A nanobody against a BLUF domain-containing protein

The target is a gammaproteobacterial protein containing a BLUF domain, a flavin-based sensor of blue light. The site in question combines two helical stretches with neighboring strands and loops.

Target sequence: MSVGNVRVIYCSTVTSSLKKDNFIELVRASVINNKNLNITGILLFNGRYFFQVLEGDNGVVNKLLDKINGDDRHAEIDILSRRAIDSRLFPKWSMELIDANNDFFKETYGGEFNPYLFTDQQSLECATNAKAWRMRRLQEAS

Starting nanobody: EVQLVESGGGLVQAGGSLRLSCVASGIIVVLRFMAWYRQPPGNERDWVATIFSRYLFYADSVKGRFTVSRDNAKNTLYLQMNSLEPEDTATYYCWDVQETIWGQGTLVTVSS

Computed backbone of the complex, before any changes:
Amino acid sequence: MSVGNVRVIYCSTVTSSLKKDNFIELVRASVINNKNLNITGILLFNGRYFFQVLEGDNGVVNKLLDKINGDDRHAEIDILSRRAIDSRLFPKWSMELIDANNDFFKETYGGEFNPYLFTDQQSLECATNAKAWRMRRLQEAS
Amino acid sequence: EVQLVESGGGLVQAGGSLRLSCVASGIIVVLRFMAWYRQPPGNERDWVATIFSRYLFYADSVKGRFTVSRDNAKNTLYLQMNSLEPEDTATYYCWDVQETIWGQGTLVTVSS
Repeated sequence: MSVGNVRVIYCSTVTSSLKKDNFIELVRASVINNKNLNITGILLFNGRYFFQVLEGDNGVVNKLLDKINGDDRHAEIDILSRRAIDSRLFPKWSMELIDANNDFFKETYGGEFNPYLFTDQQSLECATNAKAWRMRRLQEAS
Repeated sequence: EVQLVESGGGLVQAGGSLRLSCVASGIIVVLRFMAWYRQPPGNERDWVATIFSRYLFYADSVKGRFTVSRDNAKNTLYLQMNSLEPEDTATYYCWDVQETIWGQGTLVTVSS
């Protein structure tokens, strides 16, 4: 029985367990795992905070969140939004990594990017803004 | 249809310098989590350096001697190698960490 798709948005804080060598593996493992699980989304990172969007089957996403919650390279996980969806915001991206320390994010959110302050709607706006920014950058480079 | 083409390898004396290039198509280098790896003769590939946005990471064995950079207009990743040692002899590969694609590599031979 199919259980509709969900979009979950969470943020978290990097711990001292995140090192240069295991950050590479974190990114690689996430891309591979998300592709295999038909999960799509983005990961924003500013050196201090993670902001992640996960789209996929509700049961699959819940199981992935359990694994994410157990990873000691980040802590203080806060679910910002959880919504049933009928279409994906990121259908072509298993996990698109974006540096949130760029001028666009600084101008858009004024000062420090702090996702813990987002409401549900603001977290969705952040995801939408990140997509629009990345798509524009892709168009400019083509 | 991602392609990564490394070049700039060759024979160089110990203490010398060499700049490797990786020209990419199918991806936009400045937007990607990119890395340099090397494979010494008869050994496995070893991580050398990584660049993502403003973040630069280097293996301890090359720190202070190698520098990663990008040219956005040419969609090209560079590895500047200074103070080369015979132990740096290897085939060097660039790699997009979010893809499974490796380039053909470029051979660097450092003679004593």

Residues are numbered sequentially along each chain, not by an antibody scheme. All structures and effects described here are computed predictions that have not been checked by experiment.

At the start, the binder's CDR1 loop reaches from target Phe23, Ile24, Val27 and Leu97 to the helix bearing Arg134. CDR2 lies along target Leu97 to Asp99, and CDR3 meets target Ile24 to Val31. Each variant is made from the best design so far and compared with it.

The first variant changes binder tyrosine 55 to phenylalanine and phenylalanine 57 to leucine, both in CDR2. The tyrosine hydrogen-bonds to the backbone of target Asn46, and Phe57 rests against target Lys20. Predicted binding is much weaker, and the nanobody has no reliable placement. Losing either the hydroxyl at 55 or the ring at 57 could be responsible.

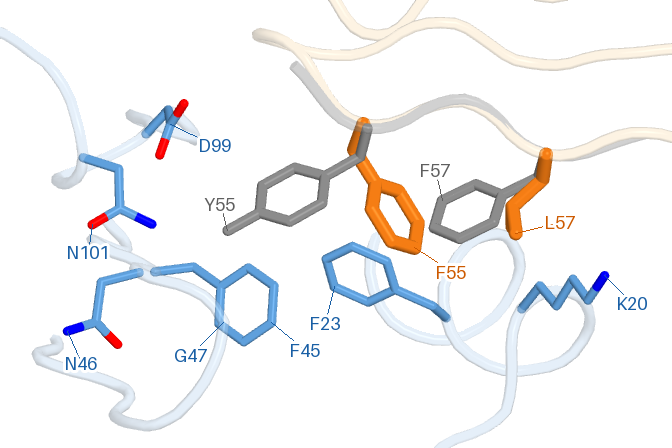
Tyrosine 55 to phenylalanine and phenylalanine 57 to leucine, laid onto the earlier pose near target Lys20 and Asn46, with old side chains gray, new ones orange and target residues blue. Here and below, any dashes link polar atoms that lie close in one sampled model; the text goes by what most predictions agree on, which may be fewer bonds.

Also in CDR2, phenylalanine 52 to tyrosine is paired with arginine 54 to leucine. Phe52 covers target Leu97, Ile98 and Asp99, while Arg54 forms a salt bridge with target Asp99 and a hydrogen bond to the Asn101 backbone. The calculation strongly disfavors the pair and finds no dependable complex. Burying a hydroxyl and removing a charge pair are both plausible costs.

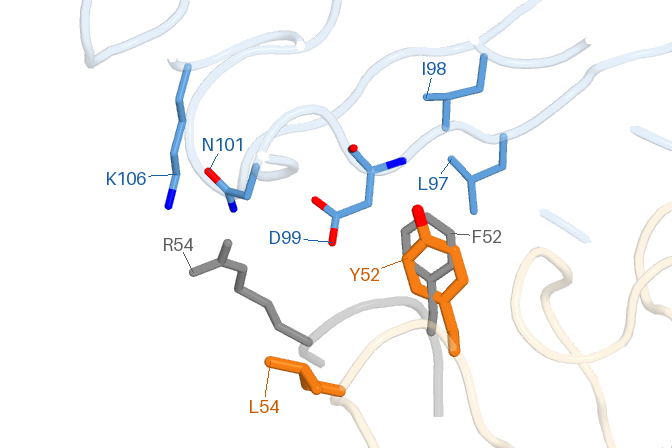
Phenylalanine 52 to tyrosine and arginine 54 to leucine, with target Leu97, Asp99 and Asn101.

Tyrosine 55 to isoleucine alters only the binder residue bonded to the backbone of target Asn46. It is predicted to weaken binding greatly, leaving the docking uncertain. A branched, wholly nonpolar side chain probably suits this polar edge of the site poorly.

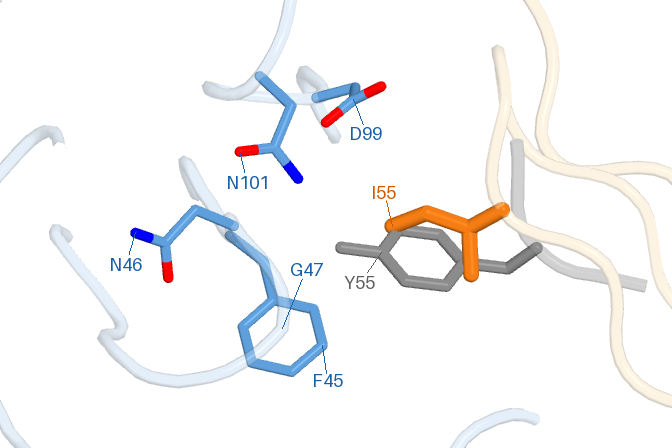
Tyrosine 55 to isoleucine, near target Asn46, Gly47 and Asp99.

In CDR1, isoleucine 28 to arginine replaces a side chain that touches target Leu138 and Ala141. Predicted binding is essentially unchanged, and the starting design is retained. The arginine keeps contact with Ala141 and hydrogen-bonds to its backbone, which may offset the lost contact with Leu138.

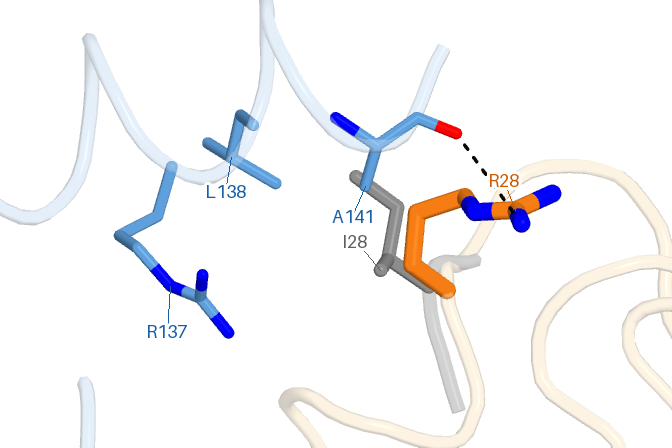
Isoleucine 28 to arginine, beside target Arg137, Leu138 and Ala141.

The next variant combines phenylalanine 52 to isoleucine with serine 53 to glycine. The ring lies along the target's Leu97 strand, and the serine hydrogen-bonds to target Asp99. The modelled interface deteriorates sharply, with no well-defined arrangement remaining. Isoleucine offers less flat surface, and glycine removes the hydroxyl and may loosen the loop, but the effects cannot be separated.

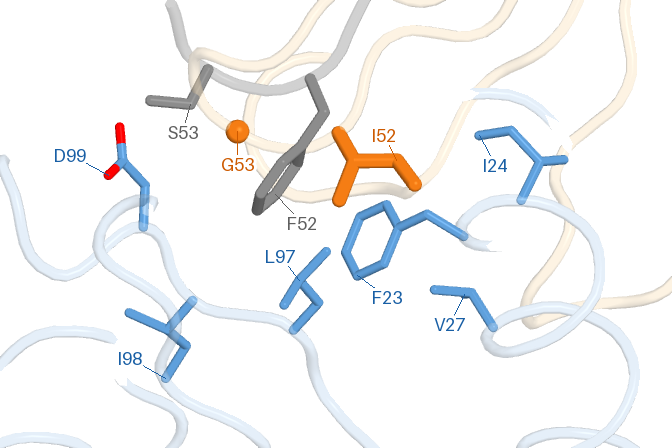
Phenylalanine 52 to isoleucine and serine 53 to glycine, with target Phe23, Leu97 and Asp99.

Isoleucine 28 to valine trims one carbon from the binder side chain facing target Leu138 and Ala141. The modelled interface improves, making this the best design so far. Valine still touches Ala141, and binder Thr100 in CDR3 gains contact with target Ile32. The nanobody may settle a little differently, although the local contacts do not explain the gain.

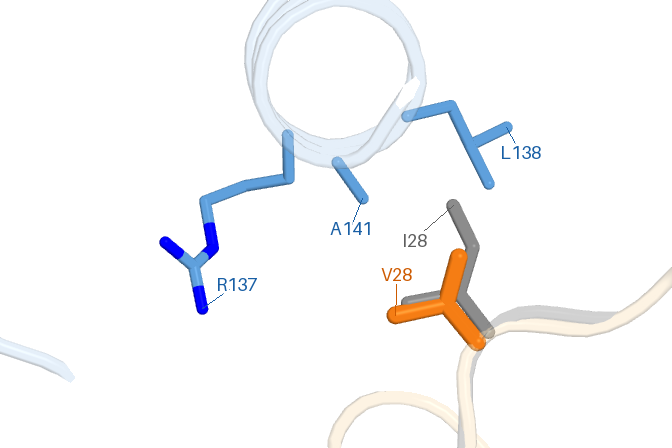
Isoleucine 28 to valine, beside target Leu138 and Ala141.

On this background, valine 28 to serine accompanies tyrosine 55 to tryptophan. The valine contacts target Ala141, and the tyrosine now hydrogen-bonds to target Asn101 as well as the Asn46 backbone. Together the mutations are predicted to be very harmful, and no trustworthy complex emerges. The bulky indole may be unable to reproduce the tyrosine's bonds, though serine also gives up nonpolar surface.

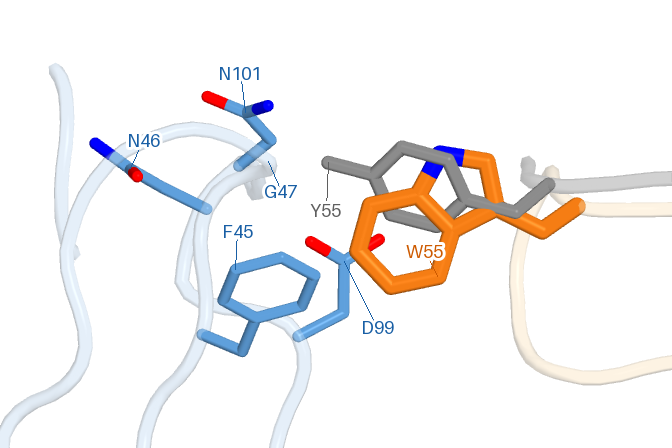
Tyrosine 55 to tryptophan, near target Asn46 and Asn101.

Phenylalanine 52 to tryptophan is then combined with valine 97 to alanine in CDR3. Binder Phe52 lies over target Leu97 to Asp99, and binder Val97 against target Ile24, Val27 and Arg28. Predicted binding is stronger, and both mutations are carried forward. Tryptophan keeps the strand contacts and also reaches target Phe23 and Phe45, whereas alanine only grazes the helix. Binder Tyr37 and Trp95 meet target Ile24, while the salt bridge from binder Arg32 to target Glu96 disappears. The larger ring probably fills the hydrophobic patch more fully, but the alanine may contribute too.

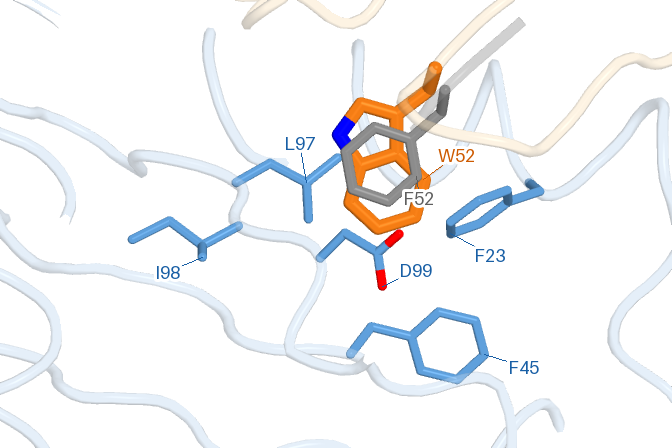
Phenylalanine 52 to tryptophan, among target Phe23, Phe45 and Leu97.

Another variant changes binder serine 53 to arginine and glutamate 99 to aspartate. The serine bonds to target Asp99, and the glutamate, in CDR3, bonds through its backbone to target Lys35. This pair is heavily disfavored by the calculation, which cannot place the nanobody with confidence. Despite its complementary charge, arginine may be too long for the serine's place; the aspartate's share is unknown.

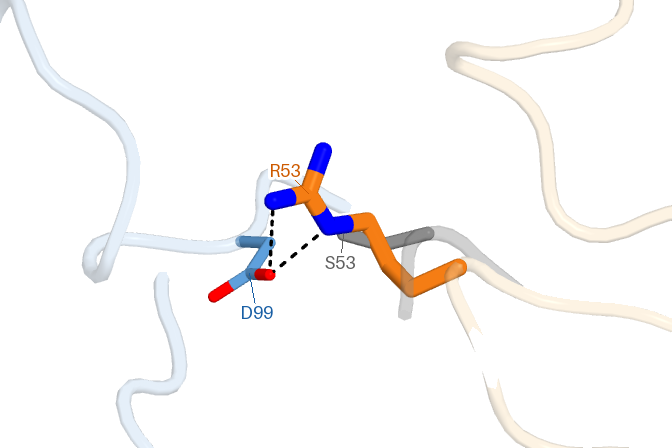
Serine 53 to arginine, next to target Asp99.

Tryptophan 52 to proline comes with threonine 100 to glutamine. The tryptophan spans the patch around target Phe23 and Leu97, and the threonine touches target Val31 and Ile32. Binding is predicted to be far weaker, with no settled geometry. Proline removes the aromatic surface and constrains the backbone, a likely cost whatever the glutamine does.

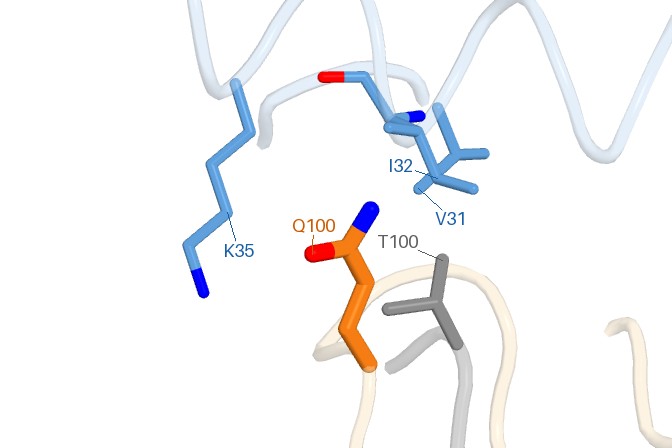
Threonine 100 to glutamine, near target Val31, Ile32 and Lys35.

In CDR2, tyrosine 55 to arginine is joined by phenylalanine 57 to tyrosine. At this stage Tyr55 bonds to the backbone of target Gly47, and Phe57 leans on target Lys20 and Phe23. The modelled interface deteriorates, so the pair is dropped. Arg55 bonds to the target's Asn46 backbone and pairs with Asp99, while binder Arg54 loses its own bridge to that residue. Tyr57 trades target Lys20 for Ile24. These exchanges do not reveal which mutation is costly.

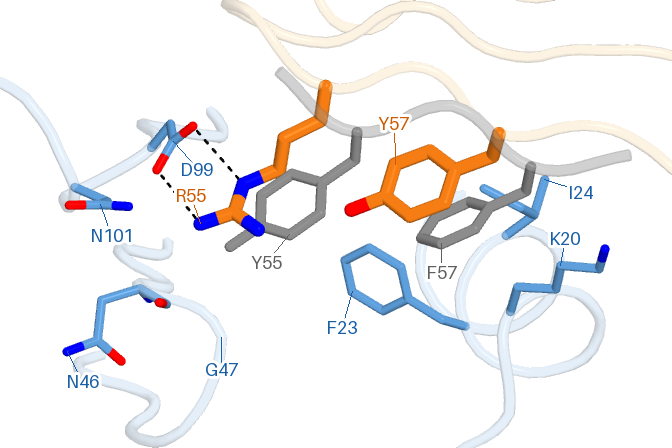
Tyrosine 55 to arginine and phenylalanine 57 to tyrosine, with target Phe23, Asn46 and Asp99.

Threonine 50 to aspartate and serine 53 to leucine alter a CDR2 residue that brushes target Ile24 and another that bonds to target Asp99. The combination is predicted to weaken binding severely, and yields no credible docking. A carboxylate beside a hydrophobic surface could be unfavorable, as could a leucine unable to donate the serine's hydrogen bond.

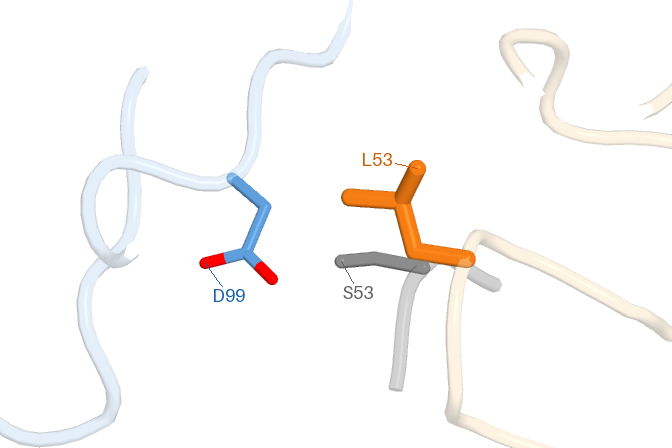
Serine 53 to leucine, next to target Asp99.

Arginine 32 to asparagine in CDR1 and tyrosine 58 to histidine in CDR2 replace residues that now lack any persistent target contact. The calculation favors this variant, and it becomes the best design so far. Asn32 hydrogen-bonds to target Arg134, and the backbone of His58 to target Lys20. Removing a positive charge near Arg134 may help, while the histidine's effect could be indirect, since its bond uses the main chain.

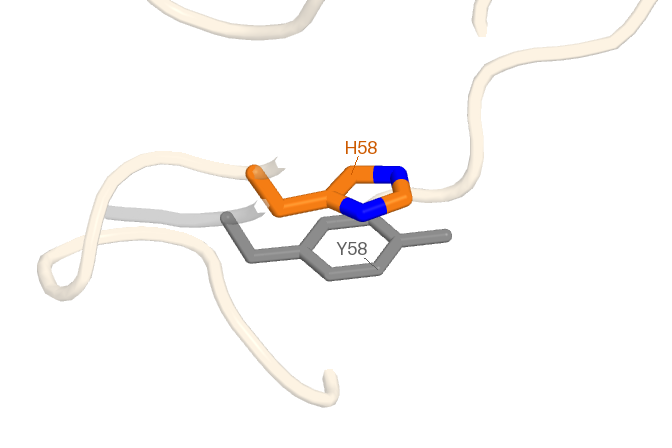
Tyrosine 58 to histidine, with no target residue near enough to be drawn.

Next, valine 30 to glutamate in CDR1 is paired with tyrosine 55 to arginine. The valine has no steady partner, and the tyrosine by now only skims target Asp99 and Asn101. The pair is predicted to be helpful, and both mutations are kept. Glu30 forms a salt bridge with target Arg137, and Arg55 takes over the bridge to target Asp99 from binder Arg54. The added charge pair is a plausible source of the gain. Because the same arginine appeared in a disfavored variant, the outcome seems to depend on what accompanies it.

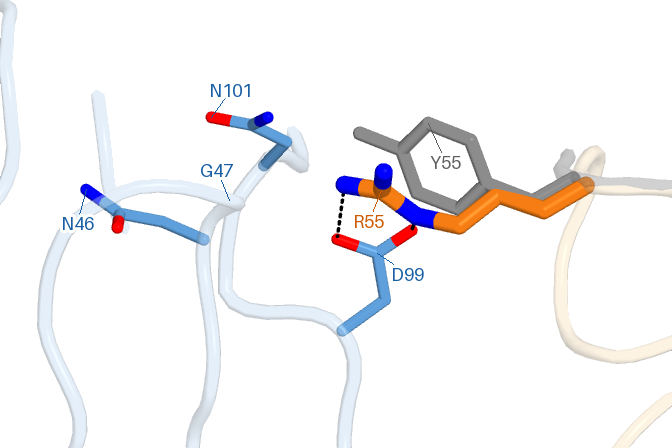
Tyrosine 55 to arginine, near target Asp99 and Asn101.

Leucine 31 to lysine changes a CDR1 residue that nestles against target Arg137 and Leu138 and bonds through its backbone to Arg134. The modelled interface deteriorates markedly. Lysine touches target Trp133 and Arg137 but loses the backbone bond and the Leu138 contact. Its charge sits close to both target arginines, so repulsion probably compounds the poorer fit.

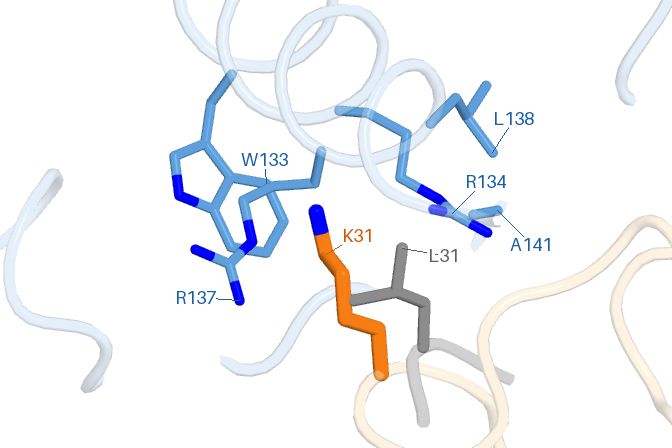
Leucine 31 to lysine, among target Trp133, Arg134, Arg137 and Leu138.

Phenylalanine 33 to glutamate in CDR1 is combined with tryptophan 52 to phenylalanine. Phe33 contacts target Ile24, Val27 and Leu97, and Trp52 covers the adjoining surface out to target Phe45. Predicted binding is much weaker, and no convincing complex forms. Since phenylalanine served at position 52 in earlier designs, the likelier cause is the charge introduced into the hydrophobic patch.

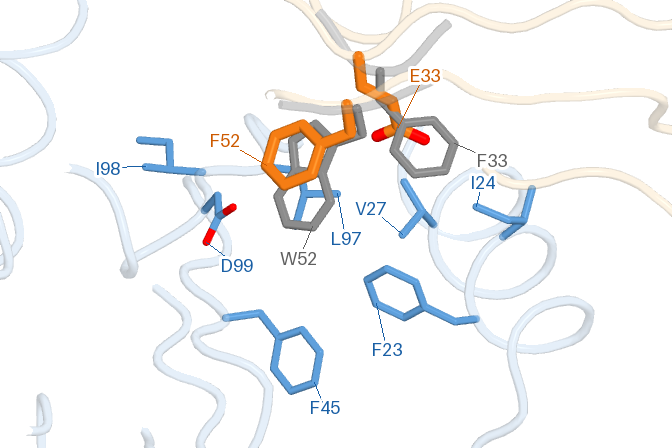
Phenylalanine 33 to glutamate and tryptophan 52 to phenylalanine, with target Phe23, Ile24, Val27 and Leu97.

The best design overall carries Val28, Glu30, Asn32, Trp52, Arg55, His58 and Ala97, and the calculation favors it greatly over the starting nanobody.

Final sequence: EVQLVESGGGLVQAGGSLRLSCVASGIVVELNFMAWYRQPPGNERDWVATIWSRRLFHADSVKGRFTVSRDNAKNTLYLQMNSLEPEDTATYYCWDAQETIWGQGTLVTVSS

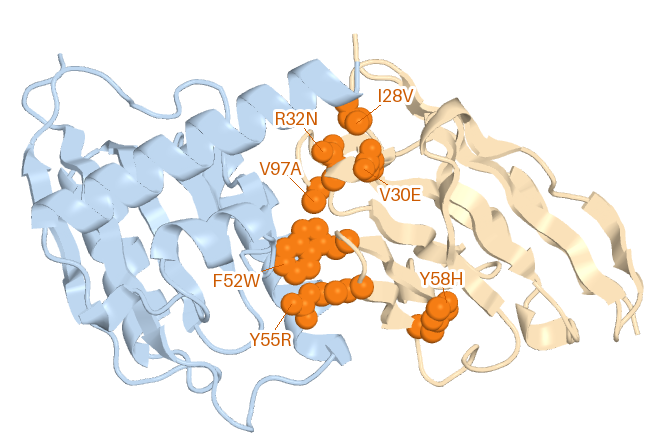
The final complex, with the target pale blue, the binder pale orange and side chains that differ from the start as orange spheres.

Against this target, the predictions favor an aromatic center, with binder Phe33 and Trp52 covering the surface formed by target Phe23, Ile24, Val27, Phe45 and Leu97, and binder Phe57 alongside. At its edge, they favor meeting target Asp99 with a small hydrogen-bonding residue, Ser53, and an arginine at binder position 54 or 55. Along the target's Arg134 helix, the preferred combination is nonpolar Val28 and Leu31 with acidic Glu30 and neutral, polar Asn32.

The clearest things to avoid are a positive charge at binder position 31 and a branched aliphatic residue at 55. Paired mutations also suggest, less certainly, avoiding acids at 33 or 50, nonaromatic residues at 52, and replacement of Ser53 by glycine or a bulky side chain.